# Antibody recognition of a Paenibacillus spore coat protein

Target, spore coat protein from Paenibacillus: MNNHQMQPLSVKELEYISDSISNEDMQIKLCSAAAISSQTPAIQQACMQYVRIHEQHLQRLADSIRQHEALAPSHMQ

Starting Fv, heavy (HC) and light (LC) chains each numbered sequentially: VH: QVQLQQPGAELVKPGASVKLSCKASGYTFTDHRMHWVKQRPGRGLEWIGRIFPGDGVTKYNEKFKSKATLTVDKPSSTAYMQLSSLTSEDSAVYYCARDNVYLLIPFAYWGQGTTLTVSS VL: QAVVTQESALTTSPGETVTLTCRSSTGAVTEFMLRNWVQEKPDHLFTGLIGGFSHRAPGVPARFSGSLIGDKAALTITGAQTEDEAIYFCALKIGLVSVFGGGTKLTVL

Here is the predicted structure of the unmutated complex.
Amino acid sequence: MNNHQMQPLSVKELEYISDSISNEDMQIKLCSAAAISSQTPAIQQACMQYVRIHEQHLQRLADSIRQHEALAPSHMQ
Amino acid sequence: QVQLQQPGAELVKPGASVKLSCKASGYTFTDHRMHWVKQRPGRGLEWIGRIFPGDGVTKYNEKFKSKATLTVDKPSSTAYMQLSSLTSEDSAVYYCARDNVYLLIPFAYWGQGTTLTVSS
Amino acid sequence: QAVVTQESALTTSPGETVTLTCRSSTGAVTEFMLRNWVQEKPDHLFTGLIGGFSHRAPGVPARFSGSLIGDKAALTITGAQTEDEAIYFCALKIGLVSVFGGGTKLTVL
Repeated sequence: MNNHQMQPLSVKELEYISDSISNEDMQIKLCSAAAISSQTPAIQQACMQYVRIHEQHLQRLADSIRQHEALAPSHMQ
Repeated sequence: QVQLQQPGAELVKPGASVKLSCKASGYTFTDHRMHWVKQRPGRGLEWIGRIFPGDGVTKYNEKFKSKATLTVDKPSSTAYMQLSSLTSEDSAVYYCARDNVYLLIPFAYWGQGTTLTVSS
Repeated sequence: QAVVTQESALTTSPGETVTLTCRSSTGAVTEFMLRNWVQEKPDHLFTGLIGGFSHRAPGVPARFSGSLIGDKAALTITGAQTEDEAIYFCALKIGLVSVFGGGTKLTVL
């Protein structure tokens, strides 16, 4: 794996990641609510597995934003 | 200096359409997204949608999808919002606001707003 | 439909620290939610203060900071000044939509 200097994200990439963060957060909330309201253990377990998956995606997206913030020029208006 | 220039007021009749303008200066118009926000007196703010002038792609608050149409004119660095089938509920101050997506600040710079009055 | 809730009014004094809060009807405001704070001064003079994961906009005084307190977003003004008297709006990105709160009128006496 190349560990060379990473480039700042483009406007389109940042918008995609920003929208994806908001969608993952929404999915986590929806799946959590479904797990709480379900009376079927198999459905509860499936919902909690989906919550973990969405949390992992959310963390990766947030890390990409934090990495971009470290690389982006502070002079951008 | 980033500036967003909006007309101060518009007076229109119910059932008509209006096209509100936002002329941008002080930056490269195609590099940043333009948002539109509604403010009713004594009420909060509502996000209407945004357009990226670089490619013309829009995103809308679902509440406004059948009401608002966002466009740009690149040569004049002007963003437009058309509001259709106007009613008294559309009377409000409408702002354009430019983001700074690189700093994740979606409402960084604001116009002074256009006061729209829909009056029979 | 999501609702973002803020205090309607707060009063502080010059030099004091004041904290404004912002709550979402969809659940807790987490460290991963995009959060925005906007200042409105007379006459429709709006300025973006805070964005992203609580990043201060360029040129905004350091006394303004964004944070999370429990399950809410927070704007703290450390050492309030008389020119900070304004209406402060929170905006949260919920799905593809930015949802504004009703605004908090801050009075500095």

Every structure and outcome here comes from prediction rather than measurement.

## 1. LC K93R + S98W

This mutant is computed to be neutral, so the starting design remains the incumbent. In CDR-L3, LC R93 preserves the lysine's salt bridge to target D19 but not its packing against D19 and S22. Neither residue at LC 98 engages the target steadily.

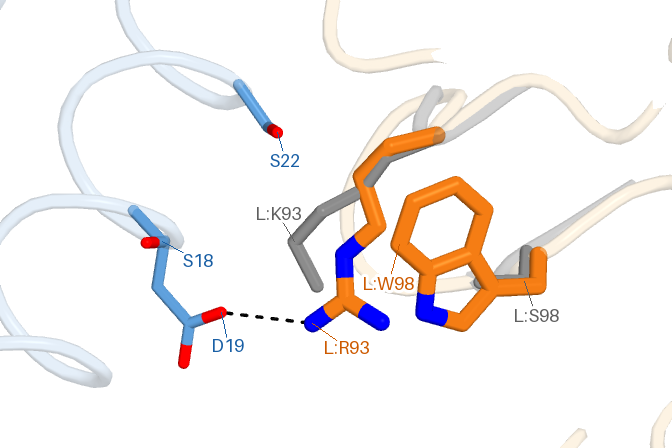
LC K93R + S98W near target S18, D19 and S22, with old side chains gray, new ones orange and target residues blue. Dashes in these pictures mark polar contacts in a single prediction; only those that persist from model to model count as bonds in the text.

## 2. HC Y109Q + LC F53M

The pair is computed to be unfavorable and is dropped. HC Y109 only grazes target Q77, whereas LC F53 in CDR-L2 lies against target A62 and I65. Flexible methionine may cover that nonpolar patch less well, but the mutant cannot be placed reliably.

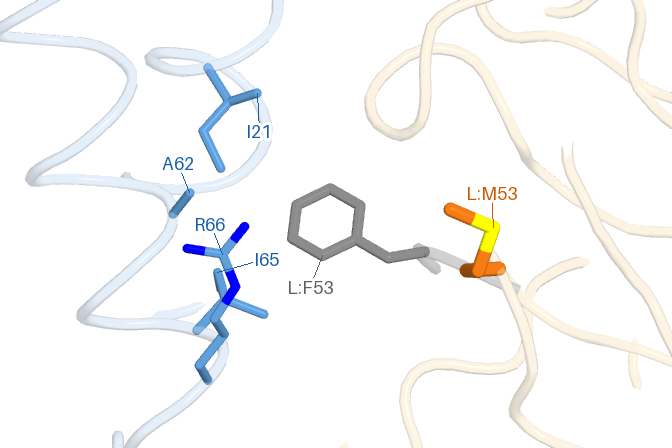
LC F53M beside target I21, A62, I65 and R66.

## 3. LC F32E

Alone, this mutation is computed to be strongly unfavorable. The incumbent's CDR-L1 phenylalanine rests on target L58, Q59 and A62. No dependable model of the mutant complex emerges; a carboxylate probably suits this largely nonpolar surface poorly, and LC F32 stays.

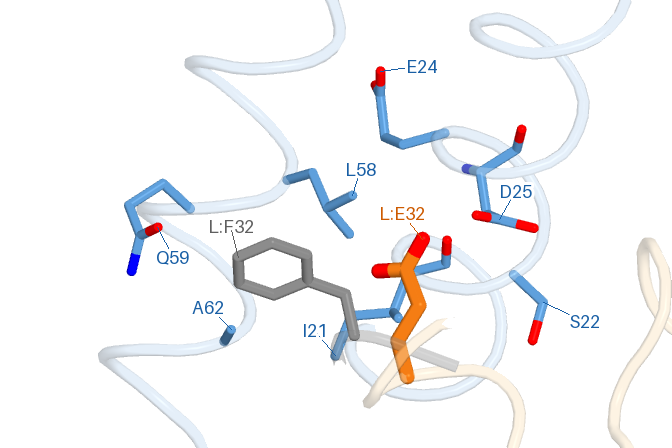
LC F32E laid onto the earlier pose, with target I21, S22, E24, D25, L58, Q59 and A62.

## 4. HC Y109A

The computed effect is neutral, and the incumbent stands. Removing this CDR-H3 ring forfeits a glancing contact with target Q77, apparently dispensable. Elsewhere, HC R33 and R50 take over target D19 from HC K59, with R50 leaving target E15.

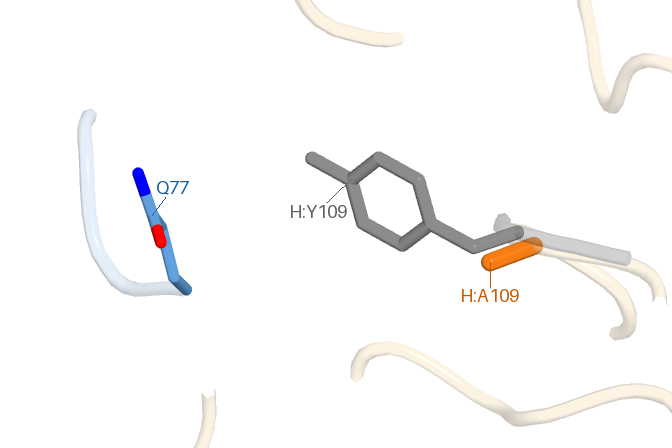
HC Y109A near target Q77.

## 5. LC I94Y + G95A + L96R

Together these are computed to be unfavorable, and none is kept. In the incumbent's CDR-L3, I94 and G95 skim the target around M26, while L96 leans on target D19. Added bulk or lost glycine flexibility could disturb the loop, though the mutant's placement is too uncertain to tell.

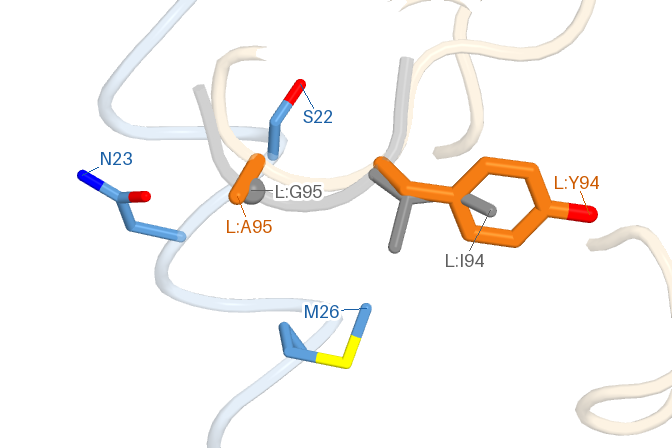
LC G95A + I94Y near target S22, N23 and M26.

## 6. HC R98M

This substitution is computed to be neutral and is not retained. At the base of CDR-H3, arginine brushes target Q77 and methionine makes no lasting contact, so the charge seems unnecessary. The salt bridges rearrange as in mutant 4.

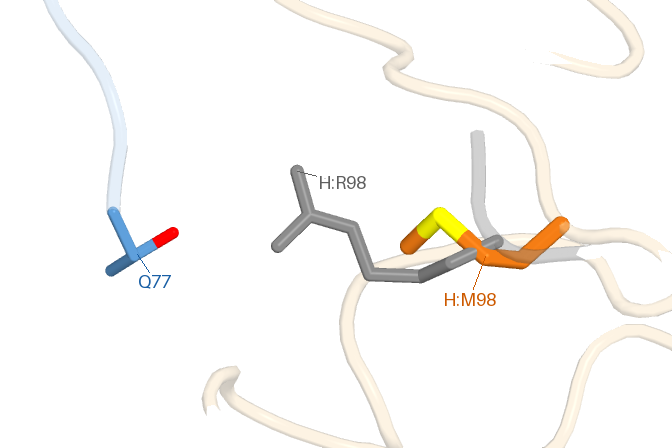
HC R98M near target Q77.

## 7. HC F52L

Again the computed outcome is neutral, leaving the incumbent in place. The CDR-H2 phenylalanine covers target V11 and K12; leucine reaches only V11, while the LC G95 backbone gains a hydrogen bond to target S22. An aromatic ring appears optional at HC 52.

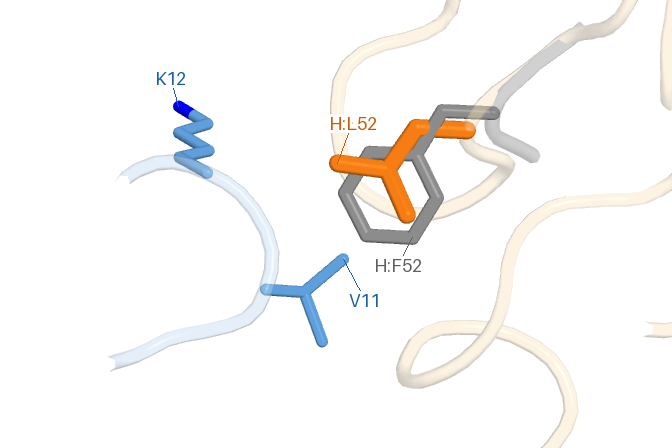
HC F52L with target V11 and K12.

## 8. HC Y102N + LC L34P

This combination is computed to be unfavorable and is discarded. HC Y102 in CDR-H3 contacts target V11 and M76, its backbone hydrogen-bonding to target H68, and LC L34 meets target S18. Asparagine offers less nonpolar surface and proline may distort CDR-L1, but no reliable complex supports either explanation.

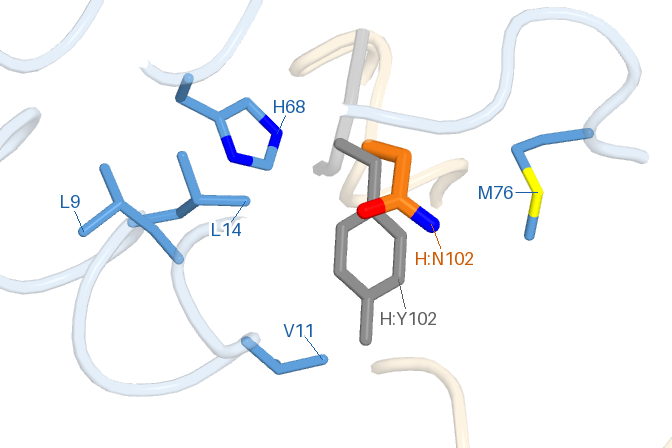
HC Y102N amid target L9, V11, L14, H68 and M76.

## 9. LC H55I + K93R

The mutant is computed to be unfavorable, so the incumbent holds. LC H55 in CDR-L2 lies just within reach of target E69, and the new binding arrangement is unresolved. Because K93R is tolerated in mutant 1, suspicion falls on placing isoleucine near that carboxylate.

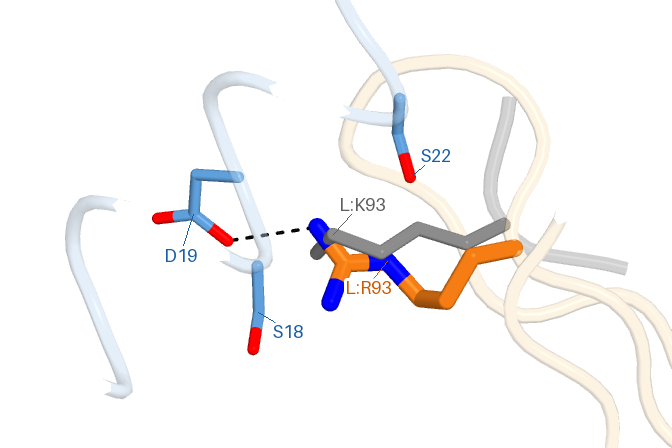
LC K93R near target S18, D19 and S22.

## 10. LC M33Q + A57V + K93R

This trio is computed to be favorable and becomes the incumbent. In CDR-L1, methionine's contact with target D25 gives way to a glutamine hydrogen bond with target K29, a plausible gain on a charged surface. LC R93 keeps the bridge to target D19, and LC V57 makes no stable contact. HC R33 and R50 also engage D19, as they do in neutral mutants. No mutation can be credited individually.

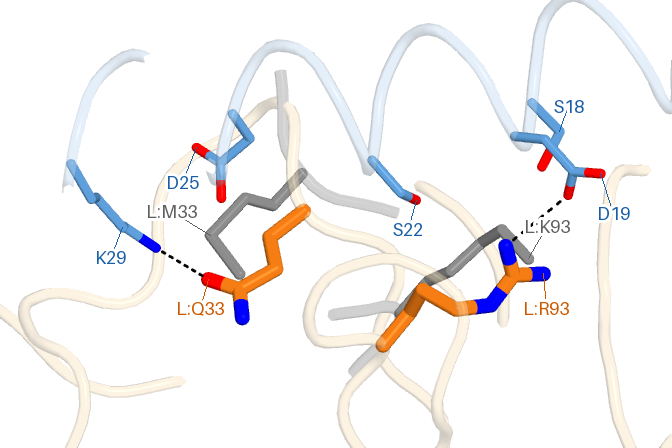
LC K93R + M33Q with target S18, D19, S22, D25 and K29.

## 11. HC R33H + F52Y + LC G95N

These mutations are computed to be unfavorable and are set aside. In CDR-H1, histidine still touches target E15 but lacks arginine's salt bridges to E15 and D19. HC Y52 shifts from target E15 toward V11, and LC N95 meets target M26. The lost charge is a likely cost, even though HC R50 picks up E15.

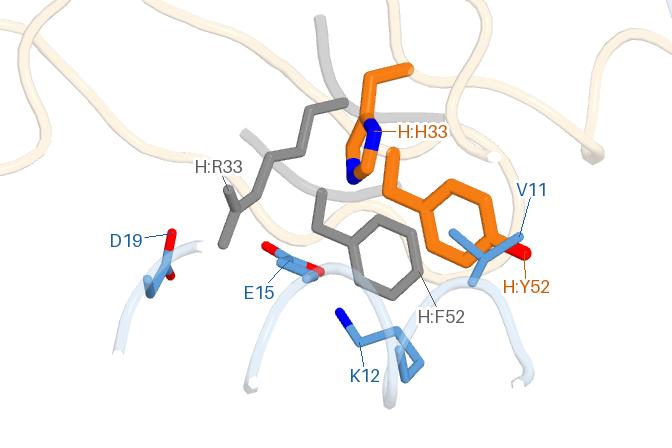
HC F52Y + R33H with target V11, K12, E15 and D19.

## 12. HC N100H + LC I94Y

The pair is computed to be favorable, and both mutations carry forward. In CDR-H3, histidine retains asparagine's hydrogen bond to the target M76 backbone and adds packing against target Q77. LC Y94 only grazes target M26, while HC Y102 gains target L14. Broader coverage may explain the benefit, though the mutations are not separated.

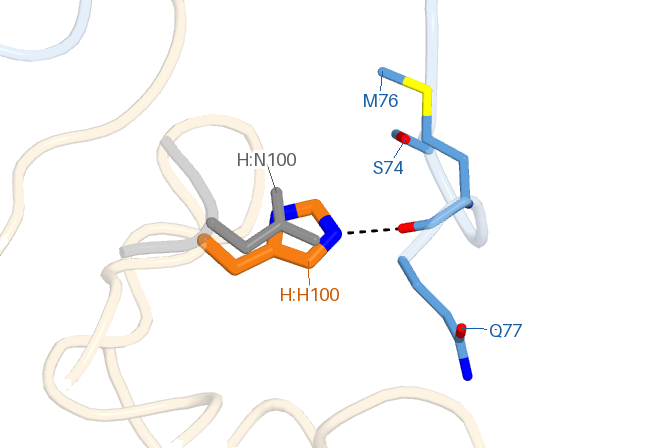
HC N100H beside target S74, M76 and Q77.

## 13. HC D31Y + R50G + Y102F

This mutant is computed to be strongly unfavorable and is rejected. The incumbent sets HC D31 against target V11, pairs HC R50 with target D19, and rests HC Y102 on target V11, L14 and M76. Losing the R50 salt bridge could matter, but without a trustworthy model the cause remains open.

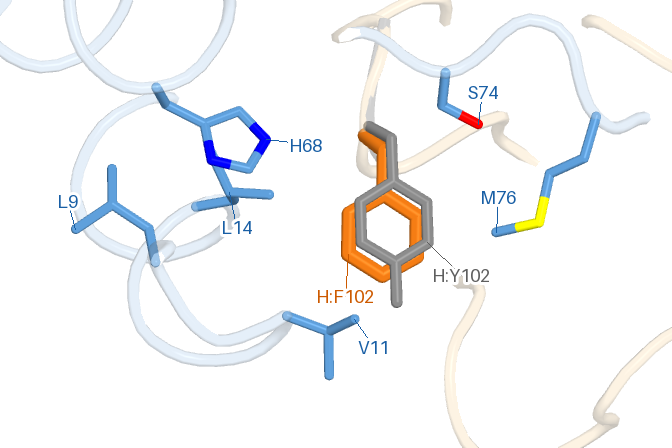
HC Y102F laid onto the earlier pose, with target L9, V11, L14, H68, S74 and M76.

## 14. LC L34Y

On its own, this mutation is computed to be favorable, giving a new incumbent. Leucine contacts just target S18. Tyrosine spreads across target S18, I21 and S22 and hydrogen-bonds to both the side chain and backbone of S18. A ring with a polar tip seems well matched to this partly polar helix face. Nearby, LC T30 gains a hydrogen bond to target K29.

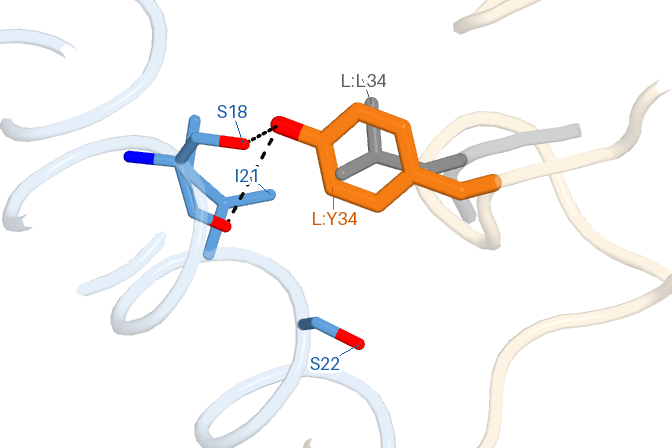
LC L34Y against target S18, I21 and S22.

## 15. HC R98I + LC F32W

The computed result is neutral, and neither mutation is adopted. LC W32 keeps target L58 and A62 and extends to I21 and R66, so a larger aromatic fits. HC I98 lies marginally against target M76, while HC H100 loses its hold on M76 and Q77. Gains and losses may cancel.

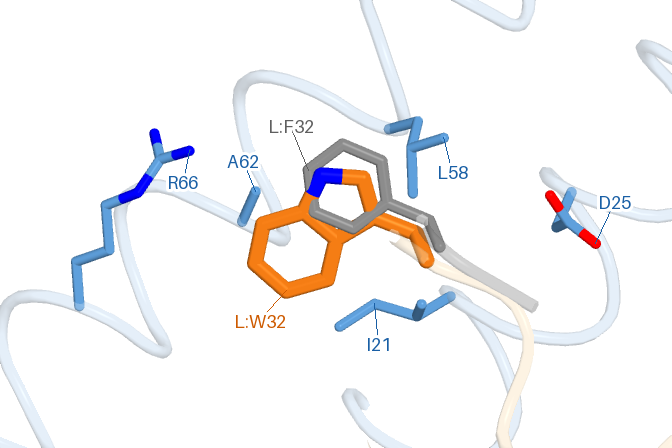
LC F32W among target I21, D25, L58, A62 and R66.

## 16. HC R33L + LC F32P + L96E

The combination is computed to be strongly unfavorable, and the incumbent remains. HC L33 cannot form the salt bridges to target E15 and D19. LC P32 retains target L58 but trades A62 for I21, S22 and D25. LC E96 hydrogen-bonds to target N23 yet brings negative charge close to D19. Poorer charge complementarity probably contributes.

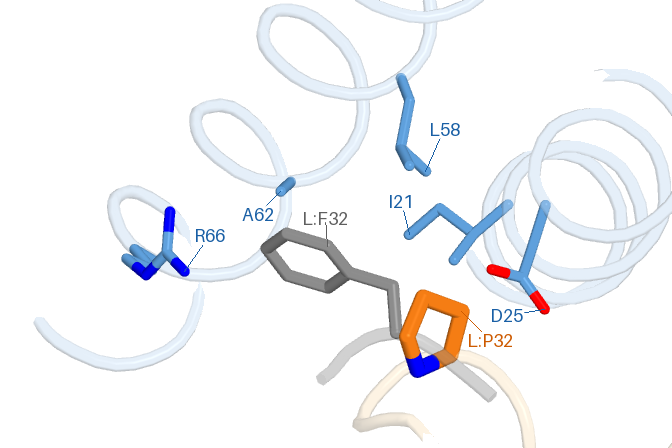
LC F32P among target I21, D25, L58, A62 and R66.

## 17. HC H32D + R33K + LC R93T

This set is computed to be unfavorable and goes no further. HC K33 bridges to target D19 but no longer to E15, and LC T93 gives up its own bridge to D19. Neither residue at HC 32 makes steady contact. Weaker pairing with the acidic patch is the likeliest explanation.

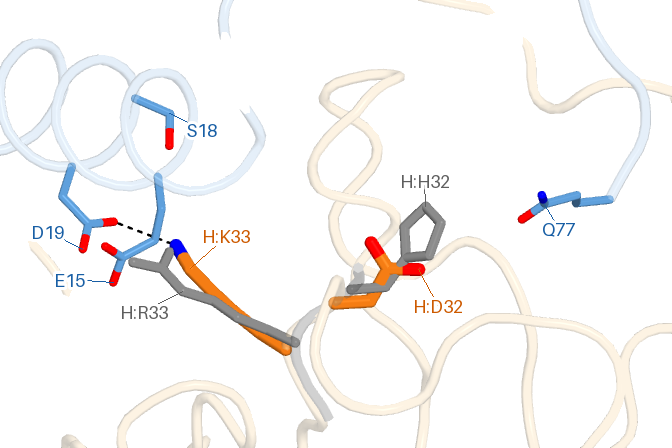
HC R33K + H32D with target E15, S18, D19 and Q77.

## 18. LC Y34K + L96V

The pair is computed to be unfavorable and is not kept. LC K34 preserves the hydrogen bonds to target S18 but loses the ring's packing against I21 and S22. The shorter LC V96 withdraws from target D19 and scarcely reaches N23. Hydrogen bonding alone apparently cannot make up for the reduced packing.

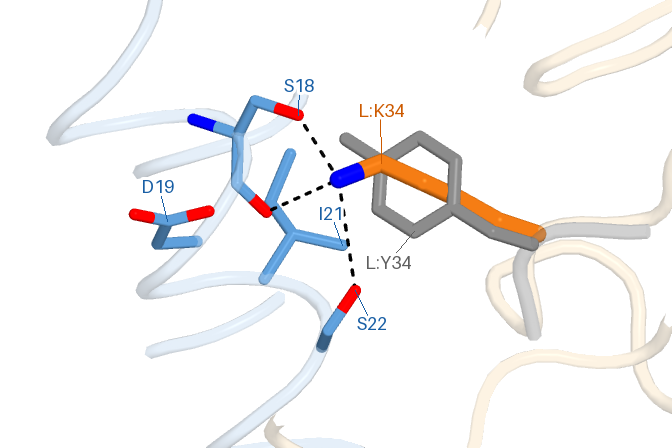
LC Y34K near target S18, D19, I21 and S22.

## The resulting design

Mutant 14 is the best overall, computed to be far more favorable than the start, with a confidently modelled interface. It carries HC N100H and LC M33Q + L34Y + A57V + K93R + I94Y.

Final sequence: VH: QVQLQQPGAELVKPGASVKLSCKASGYTFTDHRMHWVKQRPGRGLEWIGRIFPGDGVTKYNEKFKSKATLTVDKPSSTAYMQLSSLTSEDSAVYYCARDHVYLLIPFAYWGQGTTLTVSS VL: QAVVTQESALTTSPGETVTLTCRSSTGAVTEFQYRNWVQEKPDHLFTGLIGGFSHRVPGVPARFSGSLIGDKAALTITGAQTEDEAIYFCALRYGLVSVFGGGTKLTVL

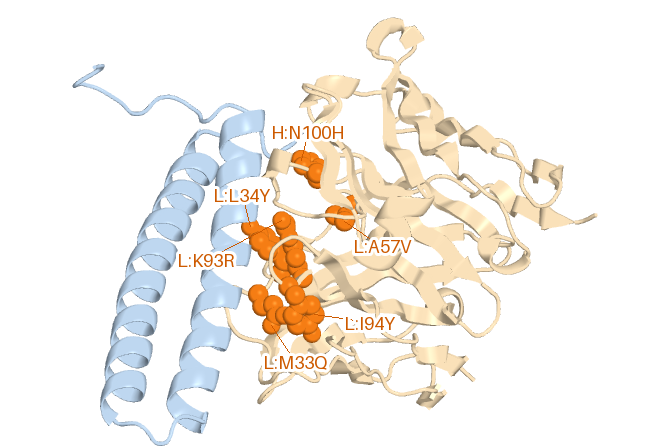
The final complex, target pale blue and binder pale orange, with side chains that differ from the start as orange spheres.

## What the target wants

The predictions favor positive charge facing target E15 and D19, supplied by arginines at HC 33, HC 50 and LC 93, with HC D55 answering target K12. They favor tyrosine at LC 34, the only gain isolated to a single mutation, and an aromatic at LC 32 over target L58 and A62.

In the best model, HC V101 and Y102 cover target V11 and L14, and HC L104 meets target I65. LC Q33 hydrogen-bonds to target K29 and HC H100 to the target M76 backbone, although both arrive alongside other mutations. HC 52, 98 and 109 tolerate some substitution.

The predictions most clearly disfavor glutamate at LC 32. On the evidence of combined mutations, they also argue against replacing HC R33 or Y102, placing an acid beside target D19, or giving up the ring at LC 34.